A binder for this site faces a mixed surface. Greasy side chains lie among positively charged ones, and a strand offers backbone groups that can hydrogen-bond. A good partner must cover the nonpolar patches, answer the charges, and satisfy the strand, all at once.

The target is a type II toxin-antitoxin system toxin of the RelE/ParE family, from Hydrogenovibrio, and the sequence shown may be one domain of it. The binder is a minibinder of 84 residues. Nothing here was measured in a laboratory: a structure prediction model supplied the structures, and its own score for the interface was used to call each effect.

Target sequence: MLINYSDRAVQDLEKIFAYIARDQKSHAKTFLNNLKNKIELLALFPDMGVECRRKQIPIDGRLLIYEDYLIFYRARGGNILILRVLHASVNIRAWSSIT

Starting design: NGNGNGDIDNTKFVNAAYAFRRKLARAKSPREARRALRELKRSLRRILRKAPPSQKRELRRMIRRALRAMRREVAKRIREIAAQ

The predicted pose of the binder on its target:
């Protein structure tokens, strides 16, 4: 069972790192490693997040809410693909356009 | 507005599961491995007890699956300890 990050999710994590590193680079590295360790629990609990369709979010996958972060992922056949990692302040309503 | 109660905040569950995984990895005896599971059970029951009623059915299902998987992880860890 593997956890993979999409190219977009990698970019999301890089942006989180850069934002935090403006104040303190060592804190940003520790925080990002901690966040990744928590995301990787999805390998043990793949249905922990809610299906995005139930929340009218136009993403084929699930949403895990951890602290101030929204983790969008897809779980299929024991494989986990992390689609996006966004701070909760990001306006995801722009993606659903109509609710 | 009184309608936005559909989202389960996973923070407490994730933190409990992480603590369990760390304690299980550090266990040096079957007793320590079983204690890690007992502590996880207590945490998950507290999360369920304090959850809004609208979320309890889904949380119960998630907790049952989690505990079934974690019993398997404990058995695996105990076998690893015995093989040292």
């Amino acid at each position: 069972m593997l956890i993979n990050y999409s190219d977009r999710a990698v970019q999301d994590l890089e942006k989180i790192f850069a934002y935090i590193a403006r104040d303190q680079k060592s804190h940003a590295k520790t925080f990002l490693n901690n966040l990744k360790n928590k995301i990787e629990l999805l390998a043990l609990f793949p249905d922990m997040g809610v299906e995005c369709r139930r929340k009218q979010i136009p993403i084929d996958g699930r949403l895990l809410i951890y602290e101030d972060y929204l983790i969008f992922y897809r779980a299929r056949g024991g494989n986990i693909l992390i689609l996006r990692v966004l701070h909760a302040s990001v306006n995801i309503r722009a993606w659903s356009s109509i609710t | 507005n009184g309608n936005g109660n559909g989202d389960i905040d996973n923070t407490k569950f994730v933190n409990a599961a992480y603590a369990f995984r760390r304690k299980l990895a550090r266990a040096k005896s079957p007793r320590e491995a079983r204690r890690a599971l007992r502590e996880l059970k207590r945490s998950l029951r507290r999360i369920l007890r304090k959850a809004p009623p609208s979320q309890k059915r889904e949380l119960r299902r998630m907790i049952r699956r989690a505990l079934r998987a974690m019993r398997r992880e404990v058995a695996k860890r105990i076998r690893e300890i015995a093989a040292q």

On the target, the nonpolar patch includes Leu41, Leu44, Phe45 and Met48, the positive charges include Lys38, Arg54 and Lys55, and the strand runs through Leu64, Ile65 and Tyr66. In the starting model, the binder's helix 1 supplied most of the contacts. Its Asn10 hydrogen-bonded with the target's Ile65, while Phe13, Val14, Tyr18 and Arg21 packed against target side chains. Helix 3 added Met62, Arg65 and Met70, and the loop before helix 1 placed Asp7 beside the target's Lys55. This design was the first template.

## Trial 1: A69E

Bearing the A69E substitution, the binder was predicted to bind the target far less strongly, so the starting design remained the template. Ala69, on helix 3, had made no steady contact with the target. With glutamate there, the model could not place the binder reliably, so no new contacts can be read. The larger, charged side chain may have been hard to accommodate among its neighbors as they then stood.

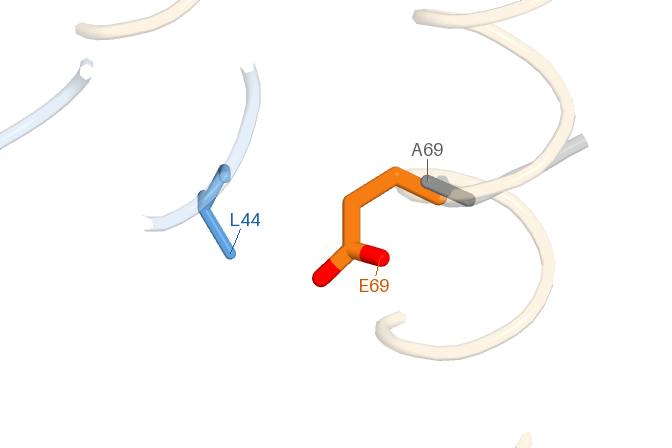
A69E on the binder, with the old side chain in gray, the new one in orange and the target's Leu44 in blue, the variant being laid onto the earlier design's pose. The close-ups each come from a single predicted structure, whose polar contacts are dashed; the text goes by what most predictions agree on, which may be fewer bonds.

## Trial 2: D7Y

In this binder, D7Y was predicted to boost binding by a plain margin, and it became part of the template. Asp7, in the loop before helix 1, had formed a salt bridge with the target's Lys55 and packed on Lys55 and Ile65. Tyr7 gave up the salt bridge but packed on Lys55, Ile57, Ile65 and Ile92 of the target. The binder's Glu58 now formed a salt bridge with that same lysine. The gain probably reflects the broader aromatic surface set against nonpolar side chains.

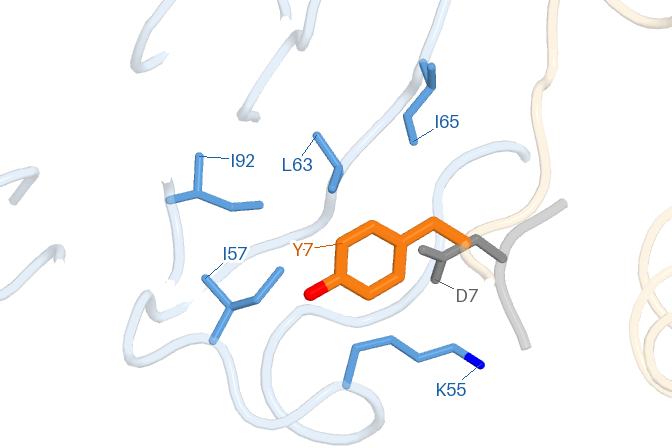
D7Y on the binder, shown with Lys55, Ile57, Leu63, Ile65 and Ile92 of the target.

## Trial 3: M62I

Introduced into this binder, M62I was predicted to be a neutral change for binding, and the template stayed as it was. Met62, on helix 3, had packed on the target's Met48. Ile62 made only light contact with the target's Asp47, Met48 and Val50, while the binder's Glu58 gained packing on Val50. One nonpolar side chain had replaced another, which may be why little changed.

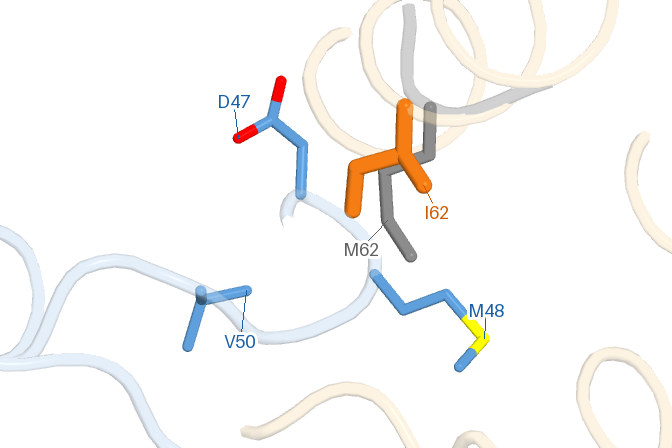
M62I on the binder, shown with Asp47, Met48 and Val50 of the target.

## Trial 4: N10T, T11S and Y18S

When it came to N10T, T11S and Y18S together, predicted binding to the target got much worse, and the template was kept. All three positions lie on helix 1. Asn10 had packed on the target's Leu64 and Ile65, paired backbone to backbone with Ile65, and used its side chain to hydrogen-bond to the backbone of Met48 and Ile65. Thr11 had packed on Tyr66 and hydrogen-bonded to the backbone of Glu67, and Tyr18 had packed on Asn37, Lys38 and Leu41. The variant had no trustworthy placement. Serine at position 18 lacks the ring that covered this surface, which may have contributed, but the three effects cannot be separated.

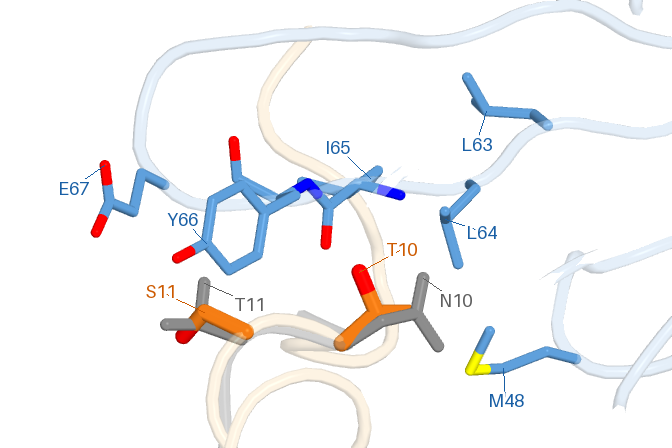
N10T and T11S on the binder, shown with Met48, Leu63, Leu64, Ile65, Tyr66 and Glu67 of the target, the variant being laid onto the earlier design's pose.

## Trial 5: A69E and M70A

The model suggested that A69E and M70A together enhanced recognition of the target, a plain gain, and both were carried forward. These are neighbors on helix 3. Ala69 had lacked a steady contact, whereas Glu69 now packed on the target's Phe45. Met70 had packed on that phenylalanine, and Ala70 only grazed it, but the binder's Phe20 gained packing there. The smaller alanine may have made room for the glutamate. M70A was not tried alone, so the credit belongs to the pair.

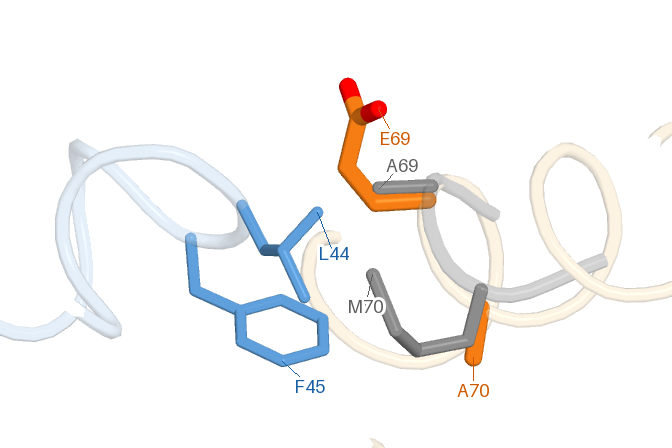
A69E and M70A on the binder, shown with Leu44 and Phe45 of the target.

## Trial 6: N10T and R65P

For N10T with R65P, the predicted binding was much weakened relative to the template, which stood. Asn10 had held the target's Ile65 through both its backbone and its side chain, and had packed on Leu64 and Ile65. Arg65, on helix 3, had packed on the target's Asp47 and formed a salt bridge with it. No reliable pose emerged for the variant. Proline tends to disrupt a helix and cannot replace arginine's charge, a likely part of the loss, though N10T may share in it.

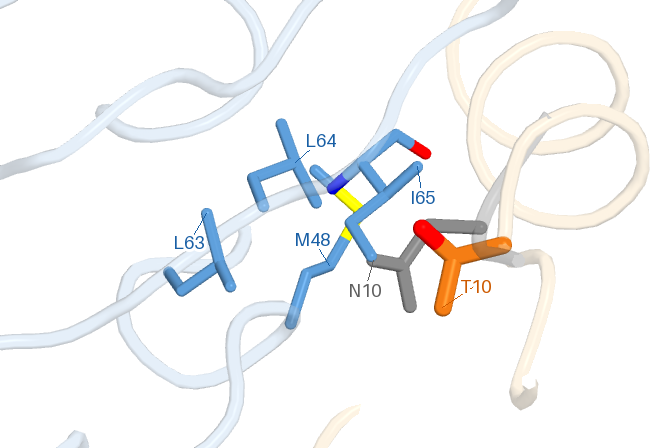
N10T on the binder, shown with Met48, Leu63, Leu64 and Ile65 of the target, the variant being laid onto the earlier design's pose.

## Trial 7: Y18L, R61L and A66I

Bearing Y18L, R61L and A66I, the binder was predicted to bind the target far less strongly, and the substitutions were dropped. On helix 1, Tyr18 had packed on the target's Lys38 and Leu41. On helix 3, Arg61 had sat near the target's Arg54, a like charge, and Ala66 had packed on Phe45. Removing the like charge did not rescue the variant, whose position on the target was left uncertain. Isoleucine is bulkier than alanine and may have crowded the contact with Phe45, but no single change can be blamed.

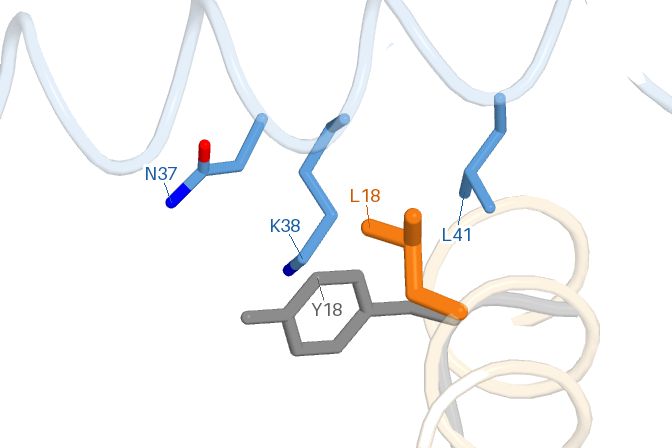
Y18L on the binder, shown with Asn37, Lys38 and Leu41 of the target, the variant being laid onto the earlier design's pose.

## Trial 8: N3D and R65P

In this binder, N3D with R65P was predicted to reduce binding severely, so the template did not change. Asn3, in the loop near the start of the chain, had no steady contact with the target. Arg65 had its salt bridge with the target's Asp47. The model again gave no dependable arrangement. Loss of the positive charge facing Asp47 is a plausible cause, and R65P had also been present in the failed pair of trial 6, but it has not been tested alone.

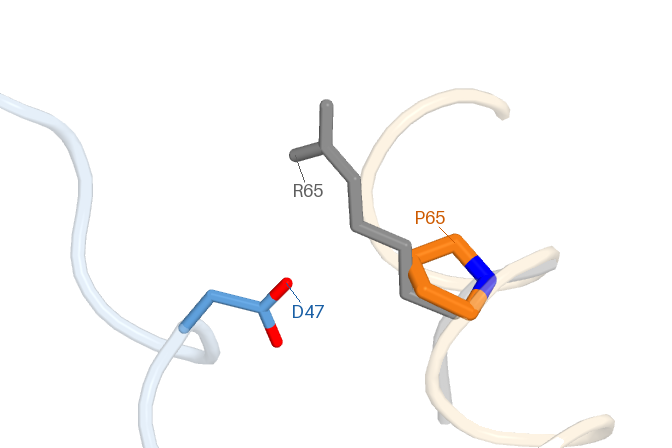
R65P on the binder, shown with Asp47 of the target, the variant being laid onto the earlier design's pose.

## Trial 9: D9E and R61K

Introduced into this binder, D9E and R61K were together predicted to be a large setback for binding, and neither was kept. Asp9, in the loop, had only brushed the target's Ile65, and Arg61 had sat near the like-charged Arg54. Both substitutions preserve charge, yet the variant could not be placed with confidence. The earlier contacts do not explain so large a loss.

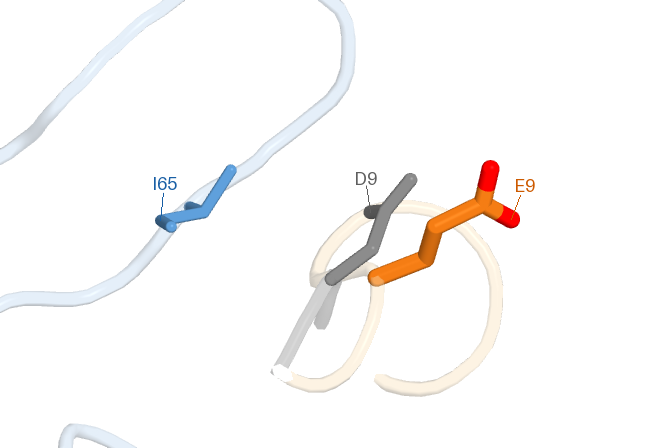
D9E on the binder, shown with Ile65 of the target, the variant being laid onto the earlier design's pose.

## Trial 10: F13L, E58R and R61M

When it came to F13L, E58R and R61M, predicted binding to the target became far worse, and the template was retained. Phe13, on helix 1, had packed on the target's Met48. On helix 3, Glu58 had formed a salt bridge with Lys55, and Arg61 had sat near Arg54. The variant's pose was unreliable. Arginine at position 58 would set positive charge against the target's lysine, a probable contributor, though the trial does not isolate it.

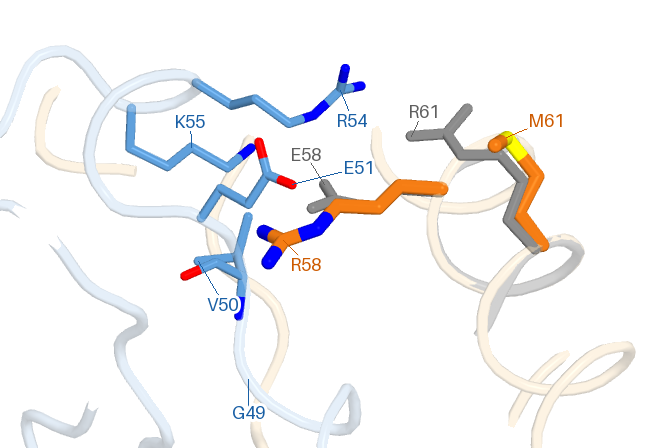
E58R and R61M on the binder, shown with Gly49, Val50, Glu51, Arg54 and Lys55 of the target, the variant being laid onto the earlier design's pose.

## Trial 11: N10V and Y18W

The model suggested that N10V and Y18W together strongly hindered recognition of the target, so both were set aside. Asn10 had hydrogen-bonded to the backbone of the target's Ile65 through its side chain, besides the pairing of the two backbones. Tyr18 had packed on Lys38 and Leu41. No firm pose was available for comparison. Valine's side chain cannot hydrogen-bond, which may account for some of the loss, but the larger tryptophan could also have mattered.

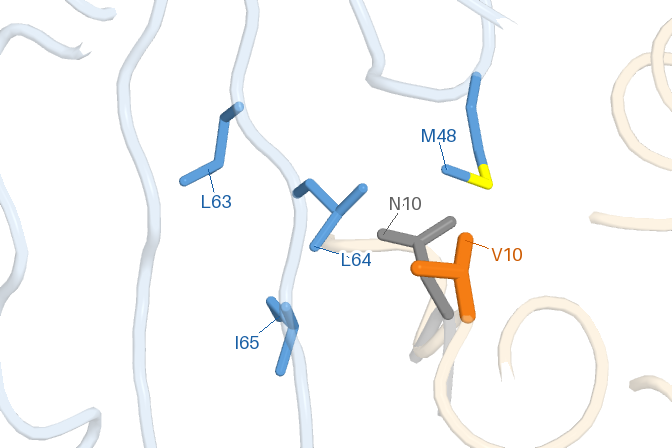
N10V on the binder, shown with Met48, Leu63, Leu64 and Ile65 of the target.

## Trial 12: V14S and R21Q

For V14S with R21Q, the predicted binding was again much weakened relative to the template, which was kept. Both residues are on helix 1. Val14 had packed on Lys38, Met48, Leu64 and Tyr66 of the target, and Arg21 on Leu41 and Leu44. The variant yielded no contacts that could be trusted. Serine is smaller and more polar than valine, a poor exchange in such a packed spot, although R21Q may also have contributed.

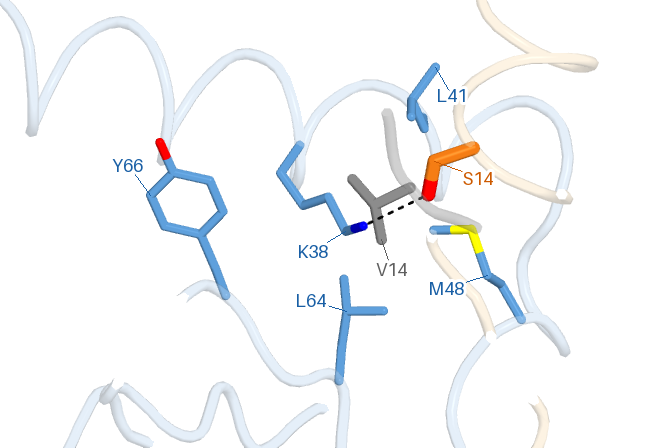
V14S on the binder, shown with Lys38, Leu41, Met48, Leu64 and Tyr66 of the target.

## Trial 13: A17E and R65H

Bearing A17E and R65H, the binder was predicted to bind the target far less strongly, and the template remained in place. Ala17, on helix 1, had packed on the target's Phe45, and Arg65, on helix 3, had formed its salt bridge with Asp47. The model settled on no clear pose. A17E puts a charge where a small nonpolar side chain had met an aromatic ring, which may have hurt, but the share due to R65H is unknown.

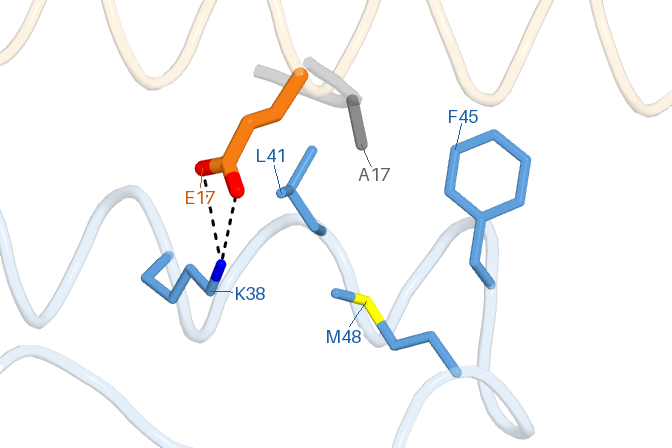
A17E on the binder, shown with Lys38, Leu41, Phe45 and Met48 of the target.

## Trial 14: T11S, Y18Q and M62I

In this binder, T11S, Y18Q and M62I were together predicted to reduce binding greatly, and none was adopted. Here the pose could be read, and it had shifted. Thr11 had paired with the backbone of the target's Ile65, packed on Tyr66 and hydrogen-bonded to the backbone of Glu67, but Ser11 kept no steady contact. Gln18 likewise lost Tyr18's packing on Lys38 and Leu41. Ile62 packed on Asp47 and Met48, and the binder's Asn10 and Phe13 found new contacts, but Tyr7 lost Lys55, Ile57 and Ile92. Losing the tyrosine ring at position 18 may have loosened helix 1, though T11S could be equally responsible.

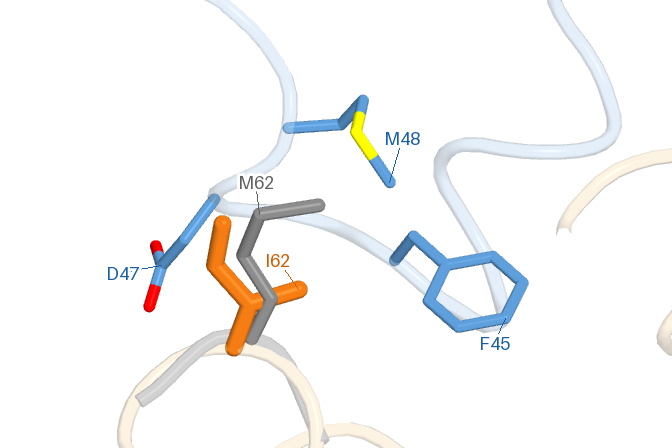
M62I on the binder, shown with Phe45, Asp47 and Met48 of the target, the old binder being laid onto the new pose.

## Trial 15: N1W, I8T and N15V

Introduced into this binder, N1W, I8T and N15V were predicted to be a large setback for binding, and the template went on unchanged. Asn1 had no steady contact, and Ile8, in the loop, had barely met the target's Ile65. Asn15, on helix 1, had hydrogen-bonded to Lys38 and Tyr66. The variant's placement was too uncertain to interpret. Valine cannot supply those hydrogen bonds, a reasonable partial explanation.

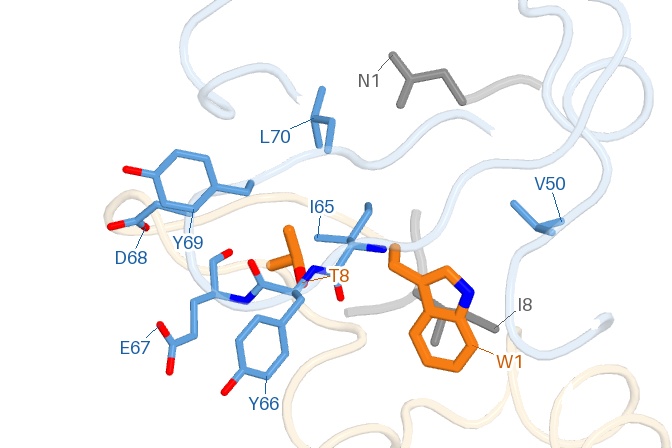
N1W and I8T on the binder, shown with Val50, Ile65, Tyr66, Glu67, Asp68, Tyr69 and Leu70 of the target, the variant being laid onto the earlier design's pose.

## Trial 16: F13L, A17L and M62I

When it came to F13L, A17L and M62I together, predicted binding to the target got plainly better, and all three entered the template. Leu13 kept Phe13's packing on the target's Met48. Leu17 held Ala17's contact with Phe45 and added Met48, on which Ile62 also packed. Tyr18 gained Asn37, while Ala66 lost Phe45 and Glu73 lost Leu44. The larger nonpolar side chain at position 17 may have filled the patch better, but the gain belongs to the trio.

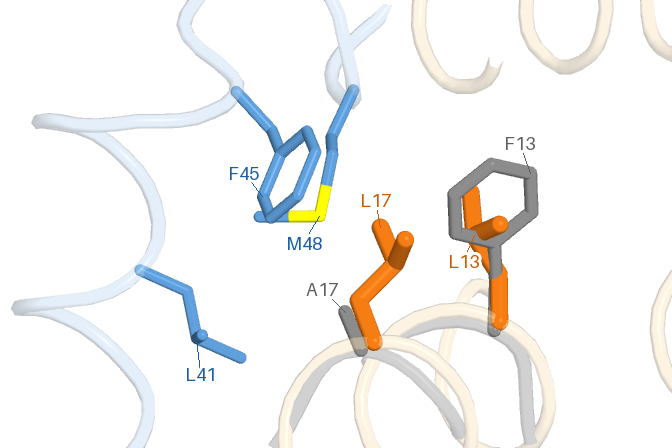
F13L and A17L on the binder, shown with Leu41, Phe45 and Met48 of the target.

## Trial 17: Y7E

The model suggested that Y7E did not materially affect recognition of the target, and Tyr7 was retained. Tyr7 had packed on Lys55, Ile57, Ile65 and Ile92, whereas Glu7 packed on Ile65 alone. The lost contacts would suggest a penalty, so they do not explain the result. The tyrosine's broad packing seems not to be strictly required in this version of the binder.

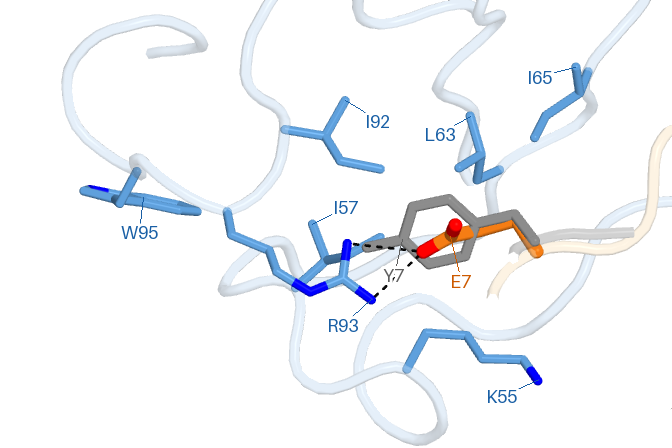
Y7E on the binder, shown with Lys55, Ile57, Leu63, Ile65, Ile92, Arg93 and Trp95 of the target.

## Trial 18: N3D, R21W and E73D

For N3D, R21W and E73D, the predicted binding was much weakened relative to the template, which was left alone. Asn3 had no steady contact. Arg21, on helix 1, had packed on the target's Leu41 and Leu44, and Glu73, on helix 3, had lightly touched Leu44. The variant could not be docked dependably. Tryptophan is bulky and uncharged, and may have fitted poorly where arginine had lain, but the trial does not single it out.

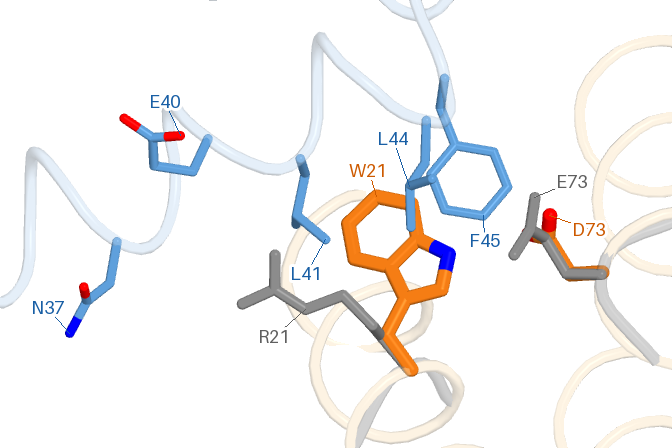
R21W and E73D on the binder, shown with Asn37, Glu40, Leu41, Leu44 and Phe45 of the target, the variant being laid onto the earlier design's pose.

## Trial 19: A70M

Bearing the A70M substitution, the binder was predicted to bind the target far less strongly, and Ala70 was kept. On helix 3, Ala70 had lightly touched the target's Phe45, while Met70 lightly touched Leu44 instead. Elsewhere, Tyr7 lost Ile92, Val14 lost Leu64 and Leu17 lost Met48. The longer side chain may have been too large for this spot beside Glu69. Since this was a single substitution, the loss can be assigned to it.

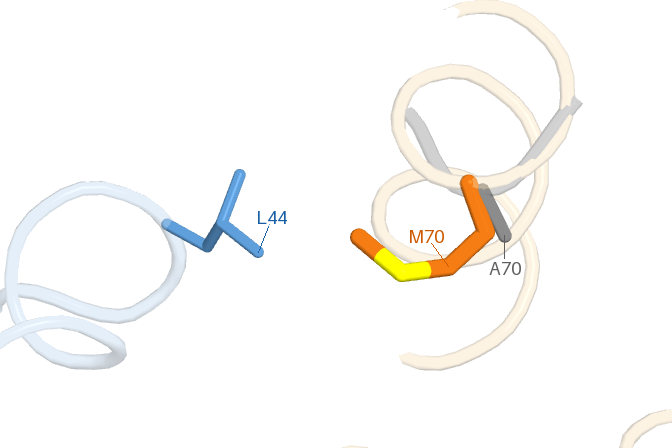
A70M on the binder, shown with Leu44 of the target, the old binder being laid onto the new pose.

## The best design

The overall best was the template set in trial 16, carrying D7Y, F13L, A17L, M62I, A69E and M70A. It was predicted to bind far better than the starting design, with a confidently modeled interface.

Final design: NGNGNGYIDNTKLVNALYAFRRKLARAKSPREARRALRELKRSLRRILRKAPPSQKRELRRIIRRALREARREVAKRIREIAAQ

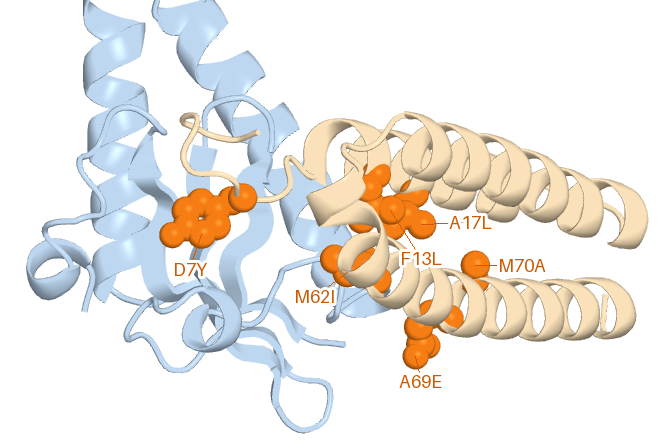
The whole final complex, with the target in pale blue, the binder in pale orange and the side chains that differ from the start as orange spheres.

## What this target wants from a binder

The predictions favor a helix 1 that meets the strand with polar groups and the greasy patch with nonpolar ones. Asn10, Thr11 and Asn15 supply hydrogen bonds, and every set of substitutions that altered them fared far worse, though always in company. Val14 fills a packed spot among Lys38, Met48, Leu64 and Tyr66. Leucines at 13 and 17 suit Met48 and Phe45. Tyr18 is best left alone: serine, leucine, tryptophan and glutamine all appeared in failed combinations. So did both replacements of Arg21, which packs on Leu41 and Leu44.

On helix 3, the predictions favor acid at position 58 to answer Lys55, and arginine at 65 to face Asp47. Position 62 accepts methionine or isoleucine. Positions 69 and 70 are best considered together: glutamate did well beside alanine and badly beside methionine. In the loop, tyrosine at position 7 improved on aspartate, yet glutamate later matched it, so a nonpolar ring there is helpful rather than essential.

What to avoid follows, with the doubt that combined changes leave: proline or histidine at 65, positive charge at 58, glutamate at 17, and methionine at 70 beside Glu69, the one fault shown by a single substitution in the final design. Arg61 remains unresolved. It sits near the target's like-charged Arg54, but every set that replaced it was predicted to do far worse.